The target is 7,8-dihydroneopterin aldolase from Plasticicumulans acidivorans.

Target sequence: MGRGMDIIFIEALNIETTIGVYAWERQIRQHVILDLELGADARKVYETGELRYGVDYMAVSTRLREFVGGQSCELVETLAERIAELLRTEFSIGWLRLRVSKPGAVPGARAVGVLIERGVRG

Starting minibinder: GRQEEYDLLLHHVRYVFREFLNGYRAGKYPSLDDMKRKFRKLMLFMIKEAFPDDPAYQAELYREFKKKFGL

The predicted pose of the binder on its target:
């Protein structure tokens, strides 16, 4: 039996940052919403008792709040790529799916944003 | 055109005002008057960014938006 990948998720992480292309956006902080799916091996954590096979979602959340809060990106795509790079390098995440949303930015839309997938599933 | 730019500007001003109100409710401003004063400054900047070559219209929009938002 091929062993499937488990997913640890963090849903609707709300972070204040500077984001956007308009000059007025550079002068305020806006909320972005992160939805994350992170590849993990929950079975291996259970079998070994070793947390290195899992994902420390509290540590991830804390680090992302610090990192994203300090960013000043023009594009949500740039912010998403920086988040993905951080997760892969600092948390050794082999696969992730990340949505970065900017609520209320476009008339008539609840949110706009980007959804990216990085790494190898499995 | 001008109407499309006005509609987008008004949307952005409403969005920013809601964020200022949320900040006031969270204690980010010492008073409502302080929040309003800071918002008016940013609102004028937004108006000028949207219509940079029309000072008369900028002034008209500033007066209109002050009334519309209770500033």
């Amino acid at each position: 039996m091929g062993r499937g990948m488990d997913i640890i998720f963090i849903e609707a992480l709300n972070i204040e940052t500077t984001i956007g292309v308009y000059a007025w956006e550079r002068q305020i902080r806006q909320h972005v919403i992160l939805d994350l799916e992170l590849g993990a091996d929950a079975r291996k954590v259970y079998e070994t008792g070793e947390l290195r096979y899992g994902v420390d979602y509290m540590a991830v959340s804390t680090r992302l709040r610090e990192f994203v809060g300090g960013q000043s990106c023009e594009l949500v795509e740039t912010l998403a790529e920086r988040i993905a790079e951080l997760l892969r390098t600092e948390f050794s995440i082999g696969w992730l799916r990340l949505r970065v949303s900017k609520p209320g930015a476009v008339p008539g839309a609840r949110a706009v944003g980007v959804l990216i997938e990085r790494g190898v599933r499995g | 055109g001008r109407q499309e730019e006005y509609d987008l500007l008004l949307h952005h001003v409403r969005y920013v005002f809601r964020e200022f109100l949320n900040g006031y409710r969270a204690g980010k401003y010492p008073s409502l008057d302080d929040m309003k004063r800071k918002f008016r400054k940013l609102m004028l900047f937004m108006i000028k960014e949207a219509f940079p070559d029309d000072p008369a219209y900028q002034a008209e929009l500033y007066r209109e938006f002050k009334k519309k938002f209770g500033l």

All structures and binding changes described here are computed predictions, not experimental observations.

## Candidate 1: V16N and E49M

The binder's Val16 rests against the target's Trp24, while its Glu49 contacts target Tyr22 and Ala23 and hydrogen-bonds to the backbone of Ala23 and Trp24. With both replaced, the modelled interaction gets much weaker, and no reliable bound arrangement emerges. Methionine cannot reproduce the carboxylate's hydrogen bonds, a plausible cause, although Asn16 may contribute.

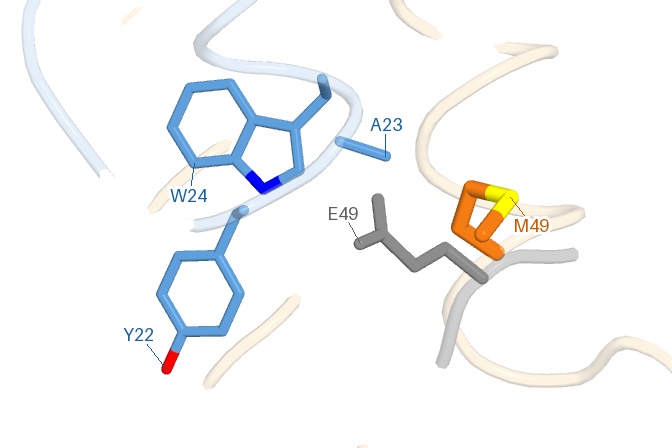
E49M beside target Tyr22, Ala23 and Trp24, with the old side chain gray, the new one orange and target residues blue. The close-ups each come from a single predicted structure, whose polar contacts are dashed; some don't hold up in repeat predictions, and the text doesn't count them.

## Candidate 2: L8Y and L42K

Two binder leucines change: Leu8, which lies against target Pro107, and Leu42, which meets target Trp24 and Gln27. The modelled interaction weakens sharply, leaving the binder's placement uncertain. A bulkier ring at 8 or a charge at 42 could each disturb a nonpolar contact.

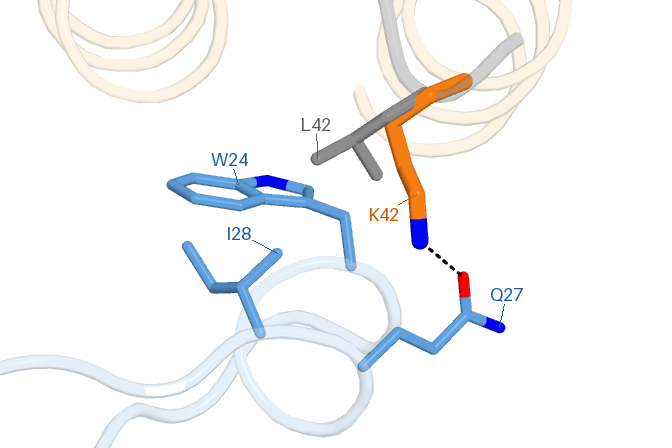
L42K with target Trp24, Gln27 and Ile28.

## Candidate 3: F45A

Phe45, on the binder's second helix, covers target Ala23, Trp24 and Gln27. Cutting it back to alanine makes the modelled interaction stronger, and this design becomes the running best.

Ala45 has no lasting contact, but other binder residues adjust. His12 hydrogen-bonds to the backbone of target Ala105, Leu42 reaches target Ile28, and Tyr15 trades its hydrogen bond to target Gln30 for packing against Pro103. The large ring may have kept the helices from settling comfortably.

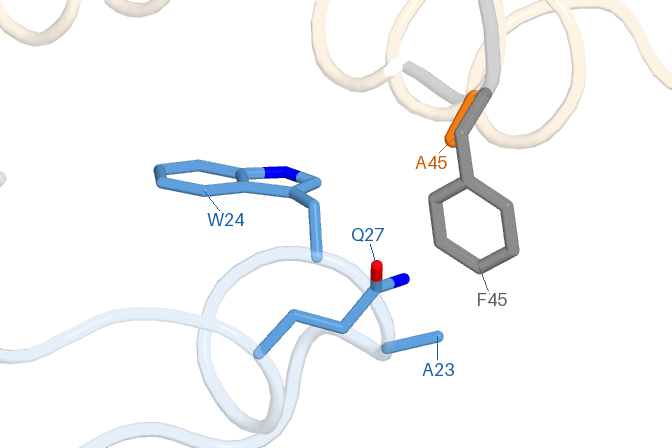
F45A with target Ala23, Trp24 and Gln27.

## Candidate 4: Y15W and E49D

The binder's Tyr15 lies against target Pro103 and Gly104, and Glu49 holds the backbone of target Ala23 and Trp24. This pair gives a much weaker modelled interaction. Trp15 keeps the tyrosine's partners, but Asp49 only touches Trp24, without hydrogen bonds. The shorter acid may reach the backbone less easily, especially if the larger ring shifts the binder.

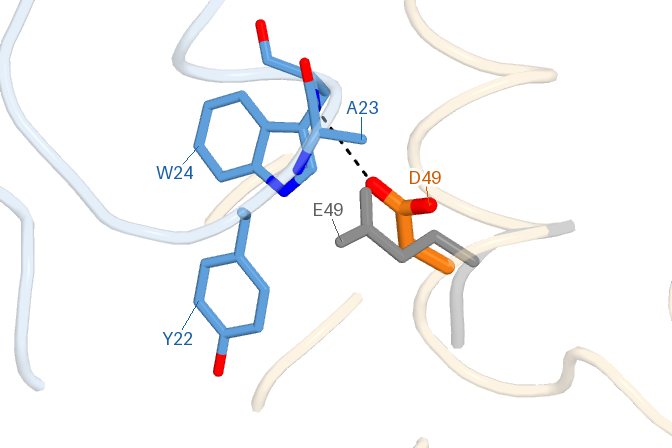
E49D with target Tyr22, Ala23 and Trp24.

## Candidate 5: V16E and E49D

The binder's backbone-binding Glu49 is shortened again, now with a change to Val16, which touches target Trp24. Against the running best, the modelled interaction is weaker. Glu16 still meets Trp24, and Asp49 makes the backbone hydrogen bonds but loses target Tyr22. Aspartate can evidently reach, so the cost may lie in poorer packing or the extra charge at 16.

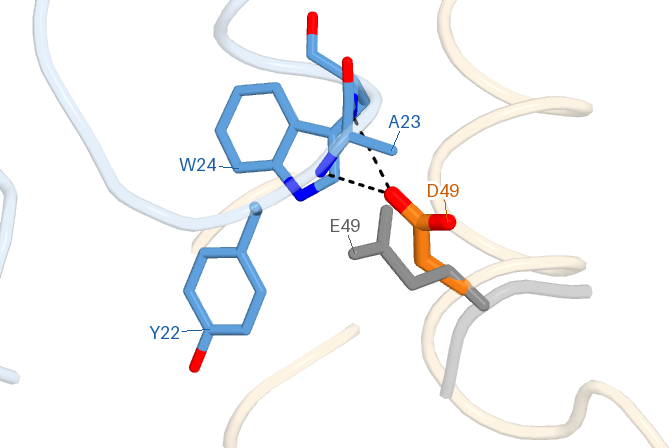
E49D beside target Tyr22, Ala23 and Trp24.

## Candidate 6: Y15T and E19D

On the binder's first helix, Tyr15 contacts target Pro103 and Gly104, and Glu19 grazes target His31. The modelled interaction is essentially unchanged, and the running best stands.

Thr15 only brushes Gly104, and Asp19 has no stable partner. Binder Glu49 gains packing against target Trp24, while His12 loses its bond to target Ala105. The tyrosine ring appears dispensable, unless these changes offset one another.

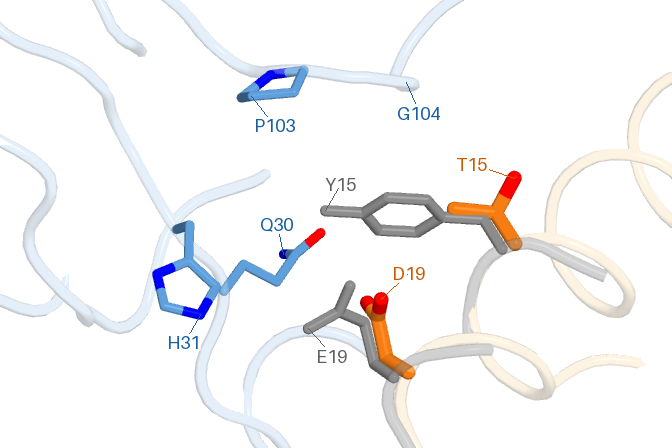
Y15T and E19D with target Gln30, His31, Pro103 and Gly104.

## Candidate 7: K28R and A45H

Neither the binder's loop residue Lys28 nor its Ala45 touches the target consistently. Substituting both greatly weakens the modelled interaction.

Arg28 forms a salt bridge with target Glu16, while His45 finds no partner. The binder's Tyr15 regains target Gln30 and meets Trp24, and its Val16 reaches Ile28, but the contacts gained with F45A disappear. That reversal suggests that bulk at 45 unsettles the fit.

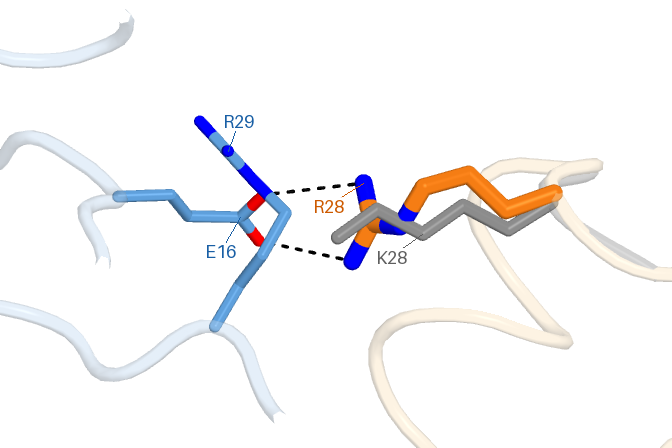
K28R with target Glu16 and Arg29, with the old binder laid onto the new pose.

## Candidate 8: L42V and E49K

Binder Leu42 sits against target Trp24 and Ile28, and Glu49 bonds to the backbone of target Ala23 and Trp24. Here the modelled interaction becomes far weaker, with no dependable docking position. Lysine cannot accept hydrogen bonds from backbone NH groups, and valine has less reach than leucine, so either could be responsible.

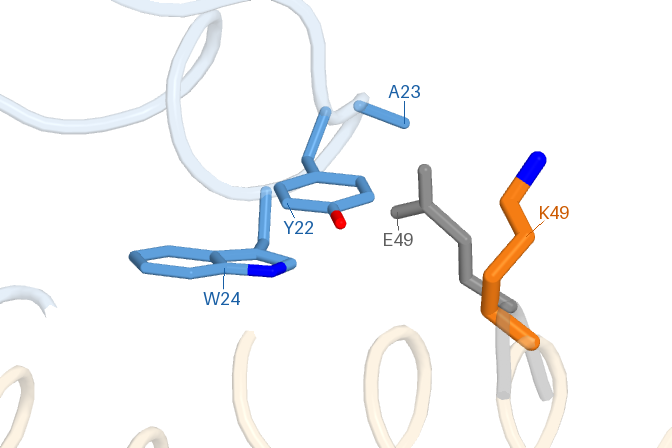
E49K with target Tyr22, Ala23 and Trp24.

## Candidate 9: R18K and A50M

The binder's Arg18 and Ala50 both lack persistent target contacts. The modelled interaction gets stronger, and both substitutions enter the running best. Lys18 still has no partner, and Met50 just skims target Tyr22. A little extra nonpolar cover may help, but so light a touch does not clearly explain the gain.

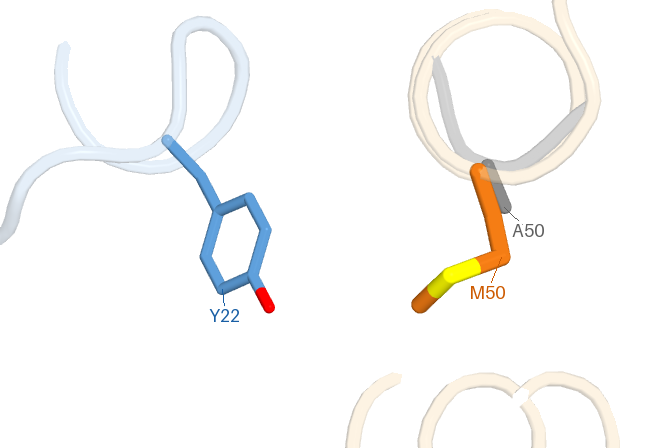
A50M with target Tyr22.

## Candidate 10: R14S and V16Q

Binder Arg14 makes no regular contact with the target, whereas Val16 leans on target Trp24. Together these substitutions strengthen the modelled interaction, and both are carried forward.

Gln16 keeps Trp24 and adds a hydrogen bond to target Gln30, while Ser14 has no partner. Binder Glu49 gains packing against Trp24, and His12 gives up its bond to target Ala105. Glutamine plausibly suits this spot because its methylenes can lie on the ring while its amide reaches a polar neighbour, though Ser14 may share the credit.

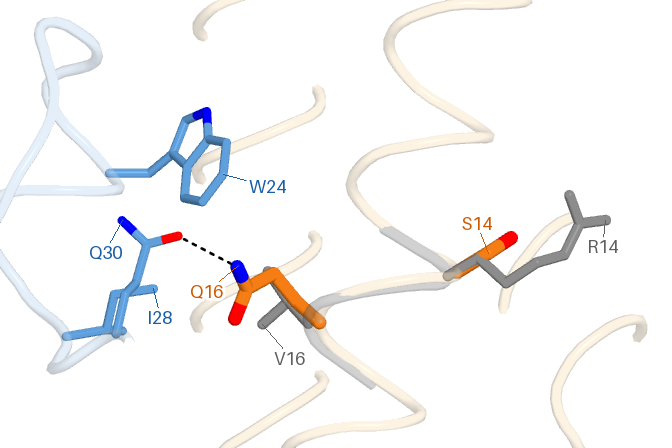
V16Q and R14S with target Trp24, Ile28 and Gln30.

## Candidate 11: K28H and E49W

The binder's Lys28 has no fixed partner, while Glu49 contacts target Tyr22, Ala23 and Trp24 and bonds to the backbone of the latter two. A weaker modelled interaction results. His28 makes no lasting contact. Trp49 lies against Tyr22 and Trp24 without the hydrogen bonds, and binder His12 loses Tyr22. Aromatic packing seems a poor replacement for the carboxylate.

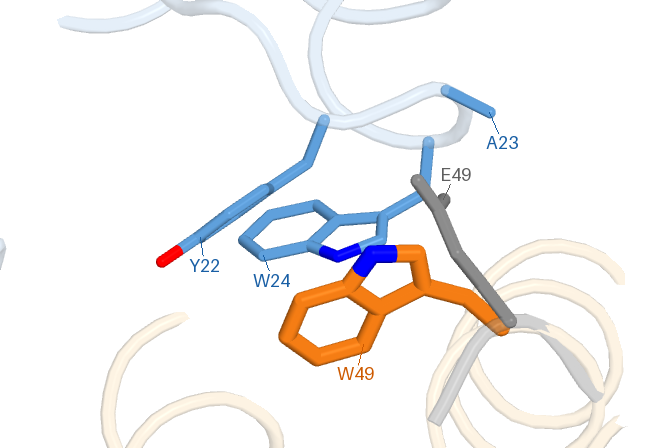
E49W with target Tyr22, Ala23 and Trp24.

## Candidate 12: Q16L and A45F

Binder Gln16 touches target Trp24 and bonds to Gln30, while Ala45 now grazes Trp24. With leucine and phenylalanine in their places, the modelled interaction weakens.

Leu16 contacts Trp24 and Ile28 but cannot hydrogen-bond. Phe45 recovers its original partners, yet binder Leu42 loses Trp24 and His12 loses target Tyr22. Both the missing amide and renewed crowding probably matter.

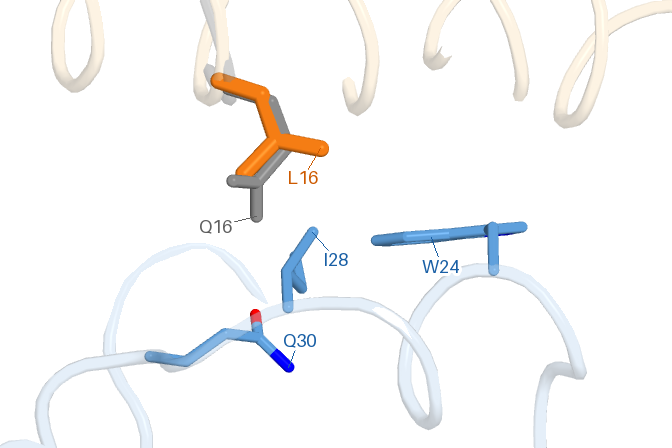
Q16L with target Trp24, Ile28 and Gln30.

## Candidate 13: E19I and M46E

The binder's Glu19 lightly touches target His31, and its Met46 presses against target Trp24. The modelled interaction is far weaker, and no convincing complex is predicted. Placing a carboxylate where methionine covered the indole ring is the likelier problem, although the substitutions are not tested apart.

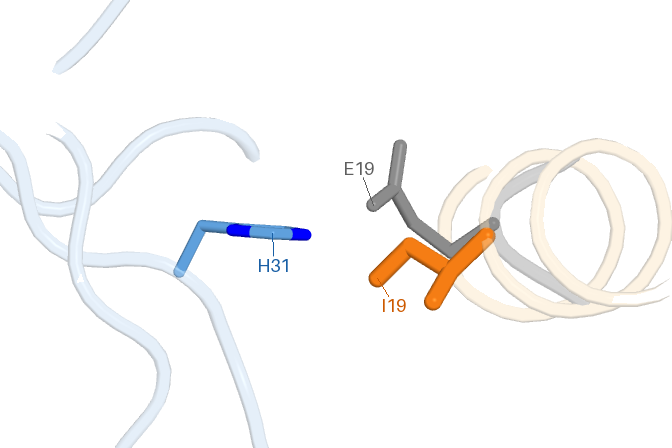
E19I with target His31, with the variant laid onto the earlier design's pose.

## Candidate 14: K28R and F65W

Lys28 in the binder's loop and Phe65 in its third helix have no sustained target contacts. Replacing them leaves the modelled interaction about the same, and neither change is kept. Arg28 pairs with target Glu16, and Trp65 has no partner. The salt bridge may be too exposed to water to add much.

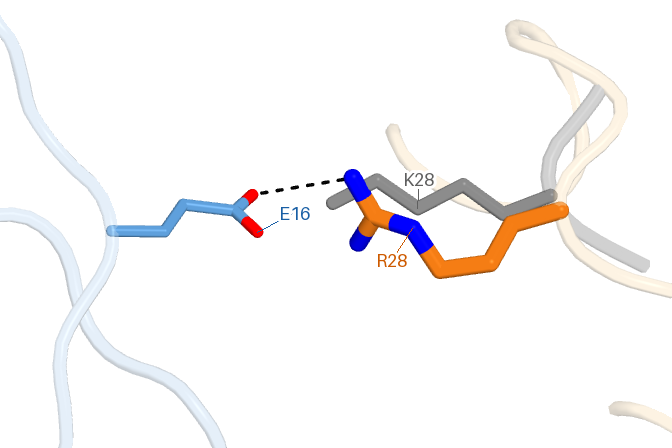
K28R with target Glu16.

## Candidate 15: Q16E and E19D

Binder Gln16 links target Trp24 and Gln30, and Glu19 brushes target His31. The modelled interaction gets weaker. Glu16 retains Trp24 but loses the hydrogen bond, while Asp19 still grazes His31. Since E19D was tolerated in candidate 6, the amide at 16, which can donate a hydrogen bond, is probably what is missed.

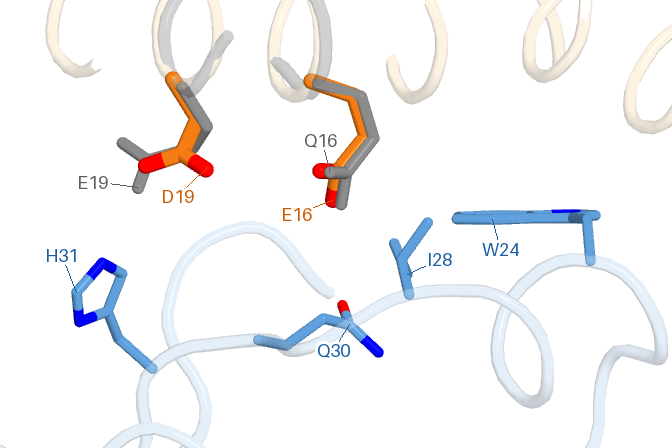
Q16E and E19D with target Trp24, Ile28, Gln30 and His31.

## Candidate 16: L8H

The binder's Leu8 rests on target Pro107. This single substitution weakens the modelled interaction. His8 leaves the proline and only skims target Tyr22 and Ala105, suggesting that an aliphatic side chain fits the proline ring better than a polar imidazole does.

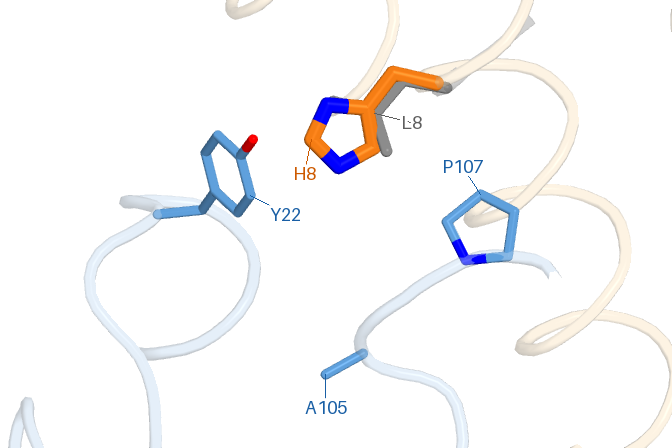
L8H with target Tyr22, Ala105 and Pro107.

## Candidate 17: K28R and E64K

Binder Lys28 and Glu64 both lack regular partners on the target. The modelled interaction hardly changes, so the running best remains. Arg28 again bridges to target Glu16, and Lys64 makes no stable contact. Another neutral result with K28R points to A45H as the likelier liability in candidate 7.

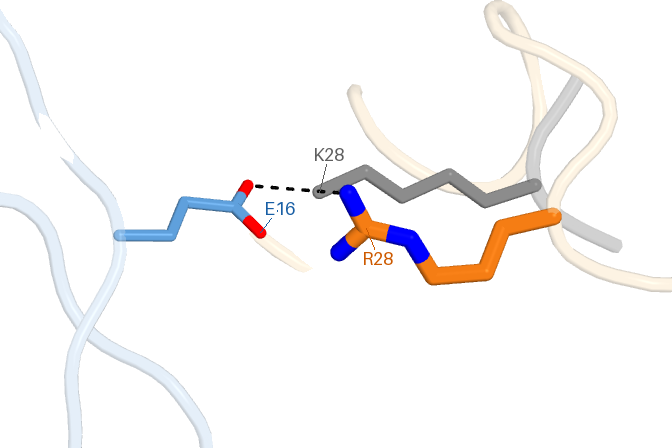
K28R beside target Glu16.

## Candidate 18: L8E and H11N

Binder Leu8 contacts target Pro107, while His11 lies against target Val106 and Pro107 and hydrogen-bonds to the Gly104 backbone. The pair yields a weaker modelled interaction. Glu8 exchanges Pro107 for a hydrogen bond to target Tyr22, and Asn11 keeps Gly104 and Pro107 but loses Val106. The new bond apparently cannot repay the lost packing on this loop.

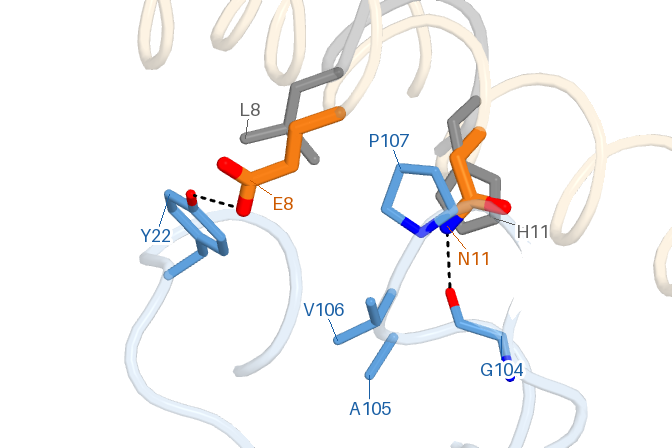
H11N and L8E with target Tyr22, Gly104, Ala105, Val106 and Pro107.

## The final design

Candidate 10 is the best overall, carrying R14S, V16Q, R18K, F45A and A50M. Its modelled interaction is much stronger than the starting design's, and its interface is predicted with confidence.

Final sequence: GRQEEYDLLLHHVSYQFKEFLNGYRAGKYPSLDDMKRKFRKLMLAMIKEMFPDDPAYQAELYREFKKKFGL

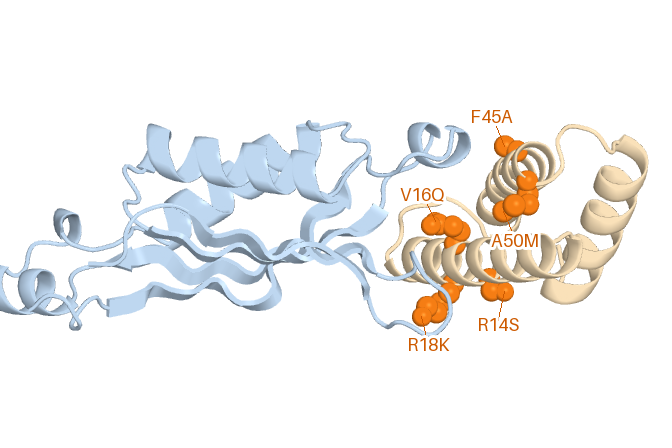
The whole final complex, with the target pale blue, the binder pale orange and side chains that differ from the start as orange spheres.

## What this target wants

The predictions favor a binder that surrounds target Trp24. Binder Leu42 and Met46 supply nonpolar cover, and His12, never varied here, contacts both Trp24 and Tyr22. Glutamate is preferred at binder position 49, where it bonds to the backbone of target Ala23 and Trp24. Every candidate replacing it fares worse, though each carries another substitution. Position 16 favors a neutral amide long enough to touch Trp24 and bond to target Gln30, and position 45 favors a small side chain.

Along the target loop from Pro103 to Pro107, the predictions favor leucine at binder position 8 against Pro107, and histidine at 11, combining packing with a bond to the Gly104 backbone. Position 15 appears to tolerate a smaller residue.

The changes to avoid are bulk at 45, charge at 16, 42 or 46, polar replacements at 8, and loss of the glutamate at 49. A peripheral salt bridge to target Glu16 brings no evident gain in predicted binding.